Interviewer: The target is a HEPN domain-containing protein from the Bacteroidota/Chlorobiota group, and the binder is a nanobody. Both are numbered sequentially along the chains given here.
Target sequence: MNEQTRMDYIKYRFEKAYESLNDAKLLAQNKRWNSCVNRLYYAAFYSVIALLLTDNYDGLTHDGTRSQFNLKYIKDGKIDKEFGKLYSKLFDWRQKGDYGDLFDFTEEQVSPLINPTEKLLIEIQKRIIISTEE
Starting nanobody: EVQLVESGGGLVQPGGSLRLSCAASGRTFFMYSMGWFRQAPGKGRELVASITPYLGTTYYPDSVEGRFTISRDNAKRMVYLQMNSLRAEDTAVYYCAATLSLDGRDEYDYWGQGTQVTVSS

Predicted starting complex, target first:
């Protein structure tokens, strides 16, 4: 994959991440907490996919993405471990929320995750900038 | 990091129009929220337009809404401010600024040197 094509994919994936974060905020305004968690997870997921494109990793599985993010960025401290913990919580809670008739999240559980998820996206942008050196 | 250079300022009559340009460095330009600020003598800097990365959502305060339009061209790494129906109170130094903040409403980290806009008969 040439460099321009990689940058185009990074841009596309981050557009999806940004859109998902905005959707999560709208869902929170409408007190749709299970759906909000889902969109927060996808904001994080798409942003990590974009980051991993800088490493020539183009896998799109949820498990593979989580493993590579932890291995390449969290384990050696390139990205603060608190963001790794956040990602793992969103990963697990997305699965719980997908069984919504068996589990309902509350405002107190979900609302505190919105700002940290936005900060995660910003941290990932910083890493992408570093990796693509100008 | 990202470097910003404004141009297009000058003297214009009330009711006139002016287009400011901001040239940005770096191929990660598309990741930044971009804003135009102005500072009149004796006042603080005031955000007059912002545009988010990716989706290009714009914001304008009431004082310029409907008169100013921000746009960006990622391929040329340019940001523009089209100013119409200019008034004497629009007289200020105008700054281009950039931030990784995703809403474009808060702290900006990178600033140009500014360009003077004077609205006078």
């Amino acid at each position: 994959m040439n460099e321009q094509t990689r940058m185009d994919y990074i841009k596309y994936r981050f557009e999806k991440a940004y859109e998902s974060l905005n959707d999560a905020k709208l869902l929170a305004q409408n007190k749709r907490w299970n759906s909000c968690v889902n969109r927060l997870y996808y904001a994080a997921f798409y942003s990590v996919i974009a980051l991993l494109l800088t490493d020539n990793y183009d896998g799109l599985t949820h498990d593979g993405t989580r493993s590579q993010f932890n291995l390449k960025y969290i384990k050696d401290g390139k990205i603060d471990k608190e963001f790794g913990k956040l990602y793992s919580k969103l990963f697990d809670w997305r699965q719980k929320g997908d069984y919504g008739d068996l589990f309902d999240f509350t405002e107190e559980q979900v609302s505190p995750l919105i700002n940290p998820t936005e900060k995660l996206l910003i941290e990932i942008q910083k890493r992408i900038i570093i990796s693509t050196e100008e | 990091e990202v470097q910003l250079v404004e141009s297009g300022g000058g003297l214009v009559q009330p009711g006139g129009s002016l287009r400011l340009s901001c040239a940005a460095s770096g191929r990660t330009f598309f990741m930044y929220s971009m804003g135009w600020f102005r500072q009149a003598p004796g006042k603080g800097r005031e955000l007059v337009a912002s545009i988010t990365p990716y989706l290009g959502t714009t914001y304008y305060p009431d004082s310029v809404e409907g008169r100013f339009t921000i746009s960006r061209d990622n391929a040329k790494r340019m940001v523009y401010l089209q100013m119409n129906s200019l008034r004497a109170e629009d007289t200020a130094v105008y700054y281009c600024a950039a931030t990784l903040s995703l809403d474009g409403r808060d702290e900006y980290d990178y600033w140009g040197q500014g360009t003077q806009v004077t609205v006078s008969s």
How does the starting design sit?

Designer: Its three binding loops lie mostly against target helices. In CDR1, R27 forms a salt bridge with target E3, and M31 packs on target Q125, I128 and I129. In CDR2, Y54 packs on target F14, E15 and Y18 and hydrogen-bonds to Q125, while L55 lies on target Y18 and E19. In CDR3, L100 packs on target I129, and L102 covers target Y18, L121 and I122. The structures and the effects of every change are computed, the effects from how the interfaces score; none of it is measured.

Interviewer: The first design makes two CDR3 replacements, S101A and L102Y. Is the pair a predicted gain-of-affinity substitution?

Designer: Yes, predicted affinity improves, and this design becomes the template. S101 only grazes target I122, and A101 has no lasting contact. L102 gives up its backbone hydrogen bond to target Y18 and its packing on L121 and I122; Y102 packs on Y18 alone. Elsewhere, binder E1 gains a backbone hydrogen bond to target E133, T28 reaches T132 and F30 reaches I10. Those gains may help, but the contacts at the replaced positions don't explain the result, and the pair can't be split.

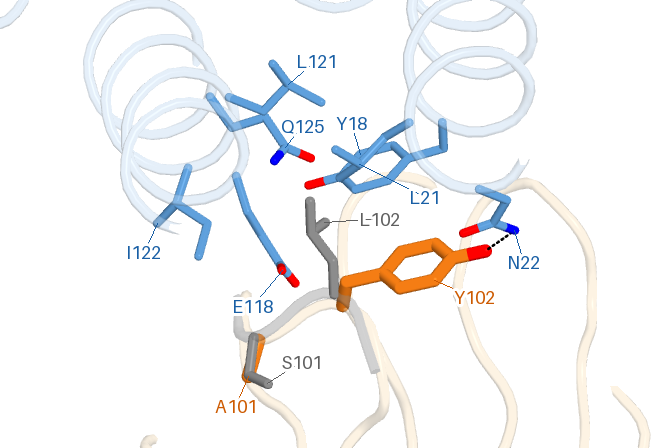
S101A and L102Y, with the old side chains in gray, the new ones in orange and target residues Y18, L21, N22, E118, L121, I122 and Q125 in blue. Here and below, any dashes link polar atoms that lie close in one sampled model; only those that persist from model to model count as bonds in the text.

Interviewer: Next come Y54N in CDR2 and Y102D in CDR3, together. True or false: compared with the template, they change predicted binding to the target very little?

Designer: False; binding is predicted to deteriorate badly, so the template stays. Y54 packs on target F14, E15, Y18 and Q125 and hydrogen-bonds to Q125, while Y102 packs on Y18. The model places neither N54 nor D102 with confidence. Losing two aromatic side chains probably costs packing, but this design can't say which loss matters more.

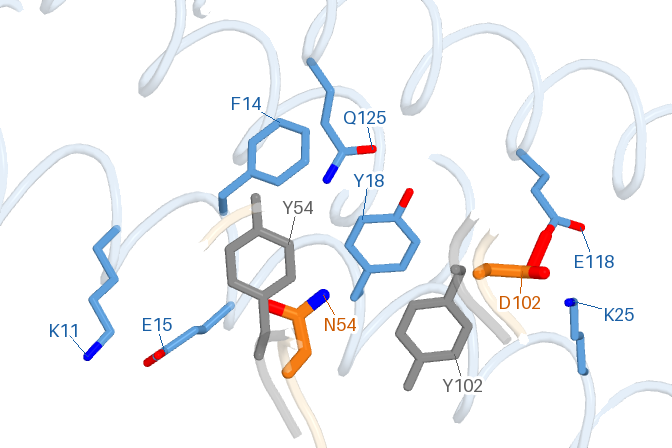
Y54N and Y102D beside target residues K11, F14, E15, Y18, K25, E118 and Q125.

Interviewer: L100A trims a CDR3 side chain. Is it worth synthesizing if my goal is a design with tighter predicted binding?

Designer: No, it probably binds much worse, and the template is unchanged. L100 packs on target I129. A100 loses that contact, though its backbone picks up a hydrogen bond to target Q125. The likely reason is that alanine is too small to fill the greasy space beside I129, and the new hydrogen bond doesn't make up for it.

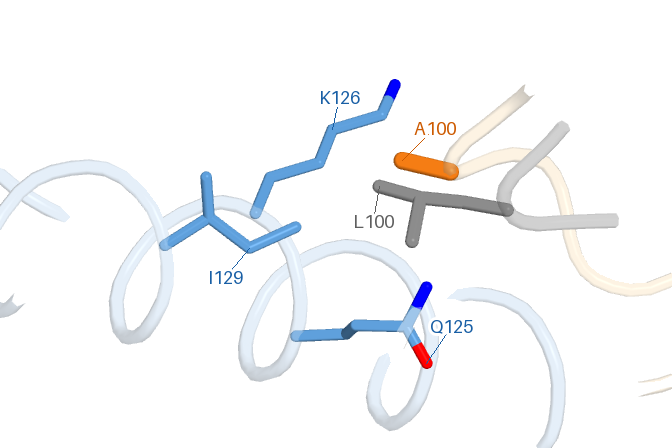
L100A, shown with target residues Q125, K126 and I129.

Interviewer: Y54S returns to CDR2, this time alone. What happens to predicted affinity for the target when it is introduced into the binder?

Designer: Affinity is predicted to fall steeply; the template stands. Y54 lies across target F14, E15, Y18 and Q125, with a hydrogen bond to Q125. S54 has no reliably modelled position. Serine is polar but small and has no ring, so it probably can't replace the tyrosine's broad packing. Here the loss belongs to position 54 alone.

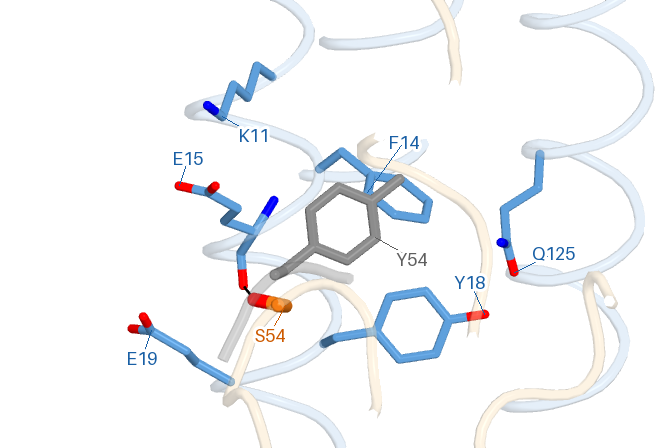
Y54S, with target residues K11, F14, E15, Y18, E19 and Q125.

Interviewer: Next door, L55D swaps a greasy side chain for an acidic one. Is it a predicted gain-of-affinity substitution?

Designer: Yes, predicted affinity improves, and the template now carries D55. L55 packs on target Y18 and E19, whereas D55 makes only a glancing contact with target N22. L100 gains packing on target Q125, but Y54 loses its packing there and E1 loses its hydrogen bond to E133. On balance, these contacts don't explain the gain.

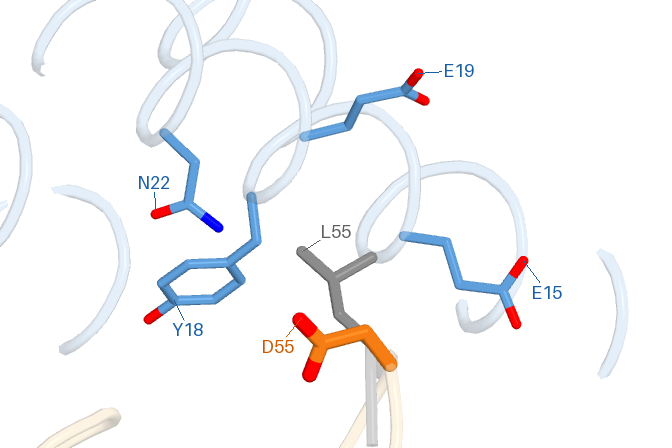
L55D near target residues E15, Y18, E19 and N22.

Interviewer: Y102I puts a branched aliphatic side chain in CDR3. True or false: compared with the template, it changes predicted binding to the target very little?

Designer: False; binding is predicted to deteriorate, and the template keeps Y102. Y102 packs on target Y18; I102 keeps that contact and adds E118. Since contact isn't lost, the drop may reflect the missing aromatic ring, though the contacts don't prove it.

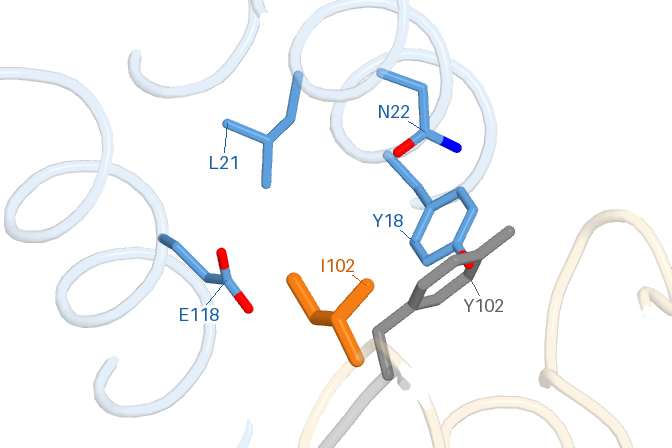
Y102I, drawn with target residues Y18, L21, N22 and E118.

Interviewer: D55N keeps nearly the same size and shape but removes the charge. Is it worth synthesizing if I want tighter predicted binding?

Designer: No, it probably binds far worse, so D55 stays in the template. Both D55 and N55 just brush target N22, so the listed contacts don't separate them. The plain difference is the negative charge, which suggests that the charge itself is useful here, though the model shows no partner for it.

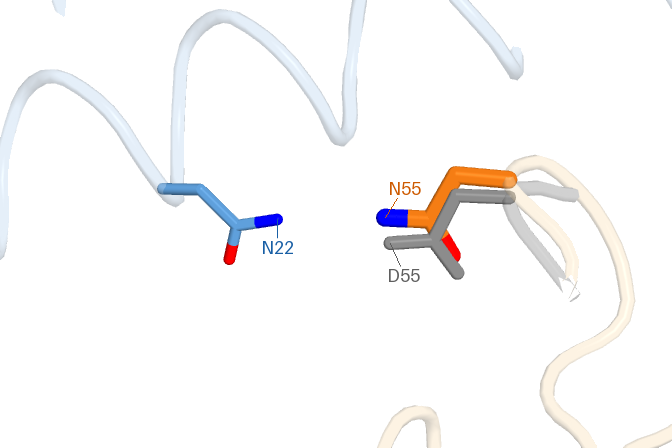
D55N beside target residue N22.

Interviewer: In CDR1, M31A cuts methionine back to a stub. What happens to predicted affinity for the target when it is introduced into the binder?

Designer: Affinity is predicted to fall sharply, and the template holds. M31 packs on target Q125, I128 and I129. A31 isn't placed with confidence. Alanine is probably too short to fill the space that methionine occupies against those two isoleucines.

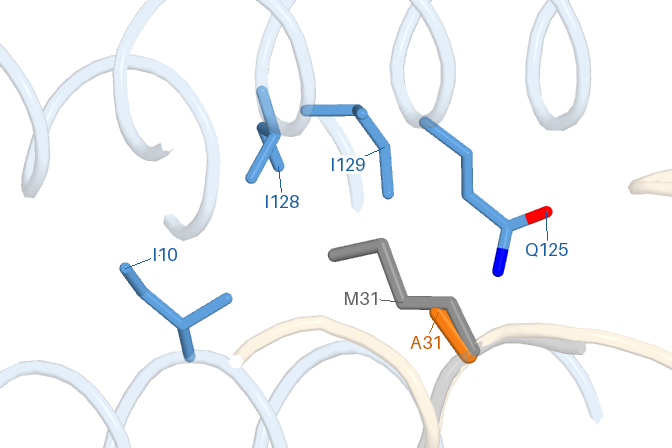
M31A, with target residues I10, Q125, I128 and I129.

Interviewer: Back at position 102, Y102V tries a smaller aliphatic side chain. Is it a predicted gain-of-affinity substitution?

Designer: No, it is predicted to reduce affinity, and the template is kept. Y102 packs on target Y18, while V102 touches Y18, E118 and I122. More residues are in contact, yet the design is predicted to do worse, as with isoleucine. Again, a missing aromatic ring is a possible reason, not a demonstrated one.

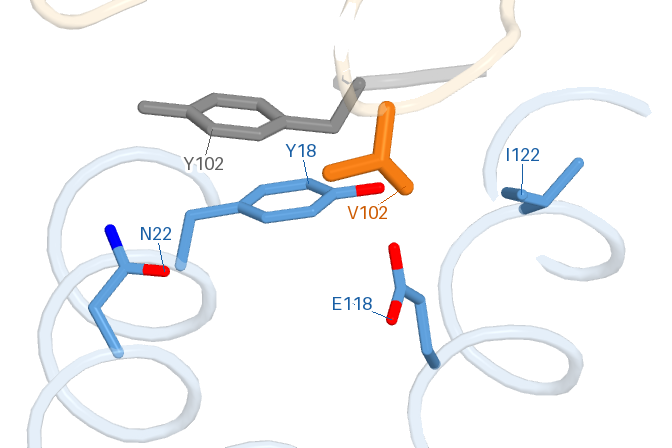
Y102V, with target residues Y18, N22, E118 and I122.

Interviewer: Y102D now appears without a partner. True or false: compared with the template, it changes predicted binding to the target very little?

Designer: False; binding is predicted to deteriorate greatly, and Y102 remains in the template. The packing on target Y18 goes, and D102 sits close to target E118, which is also negative. M31 gains packing on target F14 and a backbone hydrogen bond to Q125, but that doesn't rescue the design. Repulsion between like charges is the likely problem.

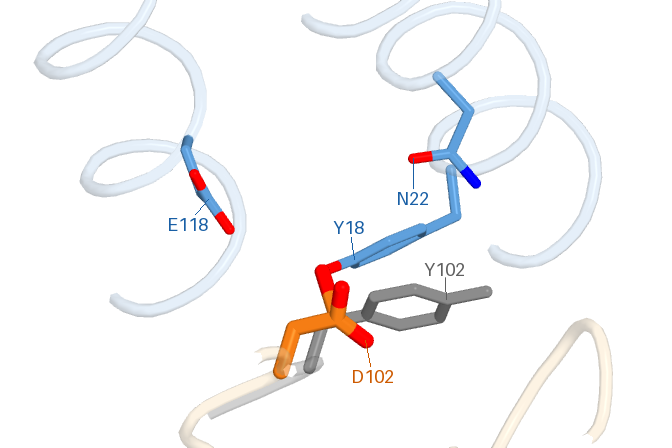
Y102D near target residues Y18, N22 and E118.

Interviewer: L100W goes the other way from alanine, to a large aromatic. Is it worth synthesizing if I'm after tighter predicted binding?

Designer: No, it probably binds much worse, and L100 stays in the template. L100 packs on target Q125 and I129, but W100 has no dependable modelled position. Tryptophan is greasy enough, so its bulk is the likelier fault: the space seems to suit a side chain of leucine's size.

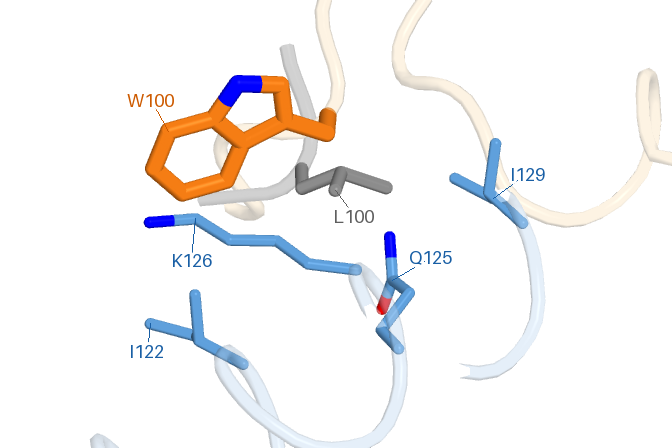
L100W, shown with target residues I122, Q125, K126 and I129.

Interviewer: Y102R brings a positive charge to the neighbourhood of target E118. What happens to predicted affinity for the target when it is introduced into the binder?

Designer: Affinity is predicted to hold about steady, so the template doesn't change. Y102 packs on target Y18; R102 makes no lasting contact with the target, not even a salt bridge to E118. The contacts don't explain why losing that packing costs so little.

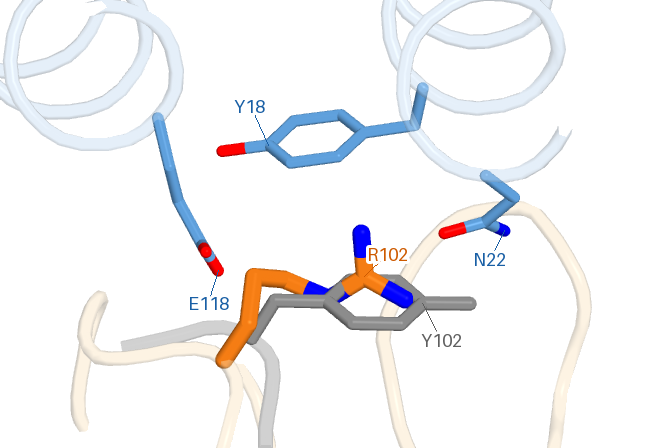
Y102R beside target residues Y18, N22 and E118.

Interviewer: Two CDR1 replacements come together, R27F and T28L. Is the pair a predicted gain-of-affinity substitution?

Designer: No, it is predicted to reduce affinity severely, and the template keeps both originals. R27 packs on and forms a salt bridge with target E3, and it hydrogen-bonds to the backbone of T132 and, through its own backbone, to E133. T28 packs on target I129 and T132 and hydrogen-bonds to E133. Neither F27 nor L28 is placed confidently. Two greasy side chains can't replace the charge pairing and polar contacts, which probably explains the loss, but the shares can't be separated.

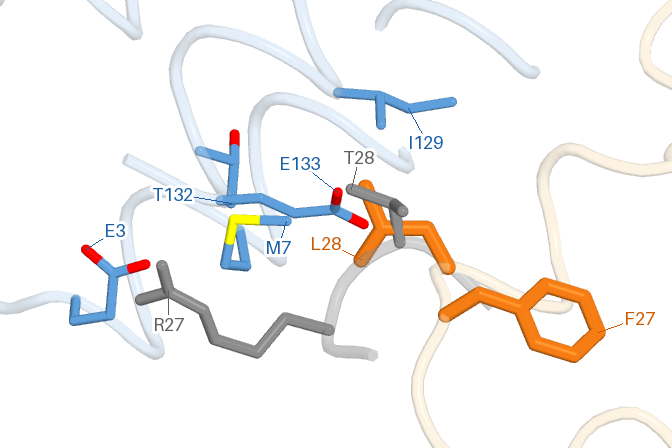
R27F and T28L, with target residues E3, M7, I129, T132 and E133.

Interviewer: G26Y adds a large side chain at the edge of CDR1. True or false: compared with the template, it changes predicted binding to the target very little?

Designer: True, as predicted; the template stays as it is. G26 and Y26 both make only slight contact with target E133, although T28 gains packing on that residue. The added ring apparently finds little to hold, which fits the flat result.

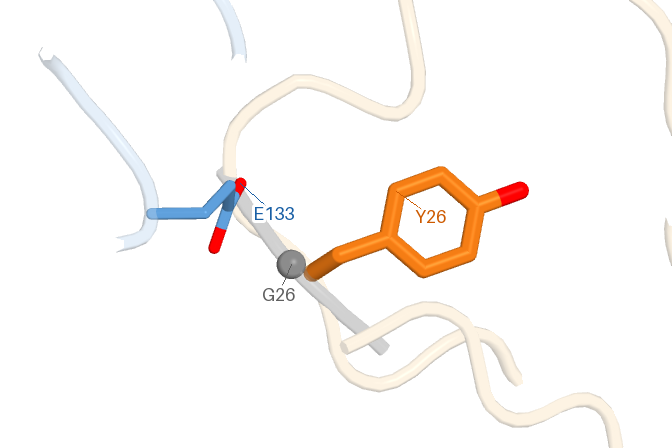
G26Y near target residue E133.

Interviewer: M31F offers a bulkier greasy side chain in CDR1. Is it worth synthesizing if my goal is to tighten predicted binding?

Designer: No, it probably binds far worse, and the template retains M31. M31 packs on target Q125, I128 and I129. F31 keeps all three, adds I10 and F14, and gains a backbone hydrogen bond to Q125. On contacts alone it should look better, so they don't explain the loss.

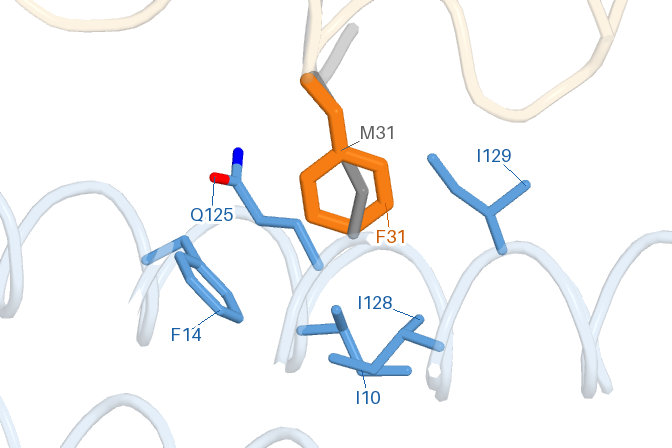
M31F, with target residues I10, F14, Q125, I128 and I129.

Interviewer: Y102F removes only the hydroxyl from the CDR3 tyrosine. What happens to predicted affinity for the target when it is introduced into the binder?

Designer: Affinity is predicted to rise, and F102 enters the template. Y102 packs on target Y18 alone; F102 packs on Y18, L21, E118, L121, I122 and Q125. D55 also gains packing and a hydrogen bond to target Y18, and L100 gains a backbone hydrogen bond to Q125. A ring without the polar hydroxyl probably suits this largely greasy patch better.

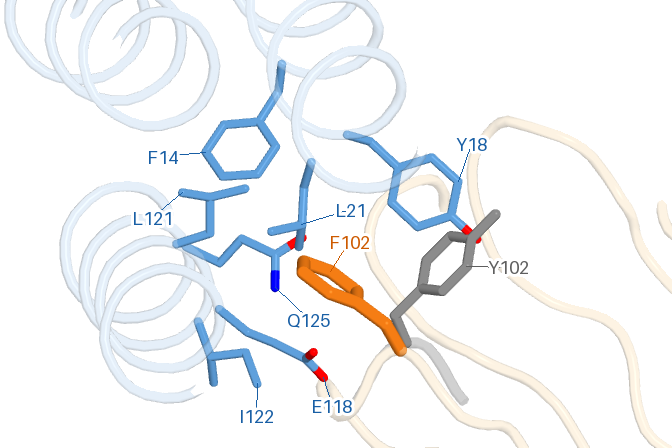
Y102F, drawn with target residues F14, Y18, L21, E118, L121, I122 and Q125.

Interviewer: Which design ends up best overall?

Designer: The last one, carrying L55D, S101A and L102F relative to the start. It is predicted to bind far better than the starting design, and its modelled interface is confident.
Final nanobody: EVQLVESGGGLVQPGGSLRLSCAASGRTFFMYSMGWFRQAPGKGRELVASITPYDGTTYYPDSVEGRFTISRDNAKRMVYLQMNSLRAEDTAVYYCAATLAFDGRDEYDYWGQGTQVTVSS

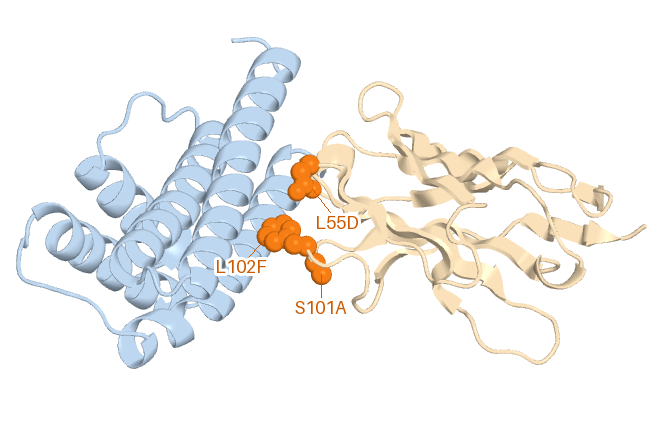
The whole final complex, with the target in pale blue, the binder in pale orange and the side chains that differ from the start as orange spheres.

Interviewer: So what does this target want from a binder?

Designer: The predictions favor a greasy core with polar contacts around it. At 102, they favor phenylalanine over the target's Y18, L121 and I122. Tyrosine and arginine come out about level behind it, isoleucine and valine do worse, and aspartate near target E118 is to be avoided. At 100, keep leucine against target I129: alanine and tryptophan are both predicted to lose heavily. At 31, keep methionine, since alanine and phenylalanine also bring large predicted losses, the latter for no visible reason.

At 54, keep tyrosine for its packing on target F14, E15 and Y18 and its hydrogen bond to Q125; serine alone is a large predicted loss. At 55, the predictions favor a negative charge: aspartate beats leucine, and asparagine is far worse than aspartate. At 27 and 28, keep arginine and threonine near target E3 and E133, remembering that they were only replaced together. Position 26 matters little, at least for tyrosine. The benefit of S101A remains unproven, because it was never tested apart from L102Y. And a longer list of contacts is no guarantee: M31F, Y102I and Y102V all add some and are still predicted to bind worse.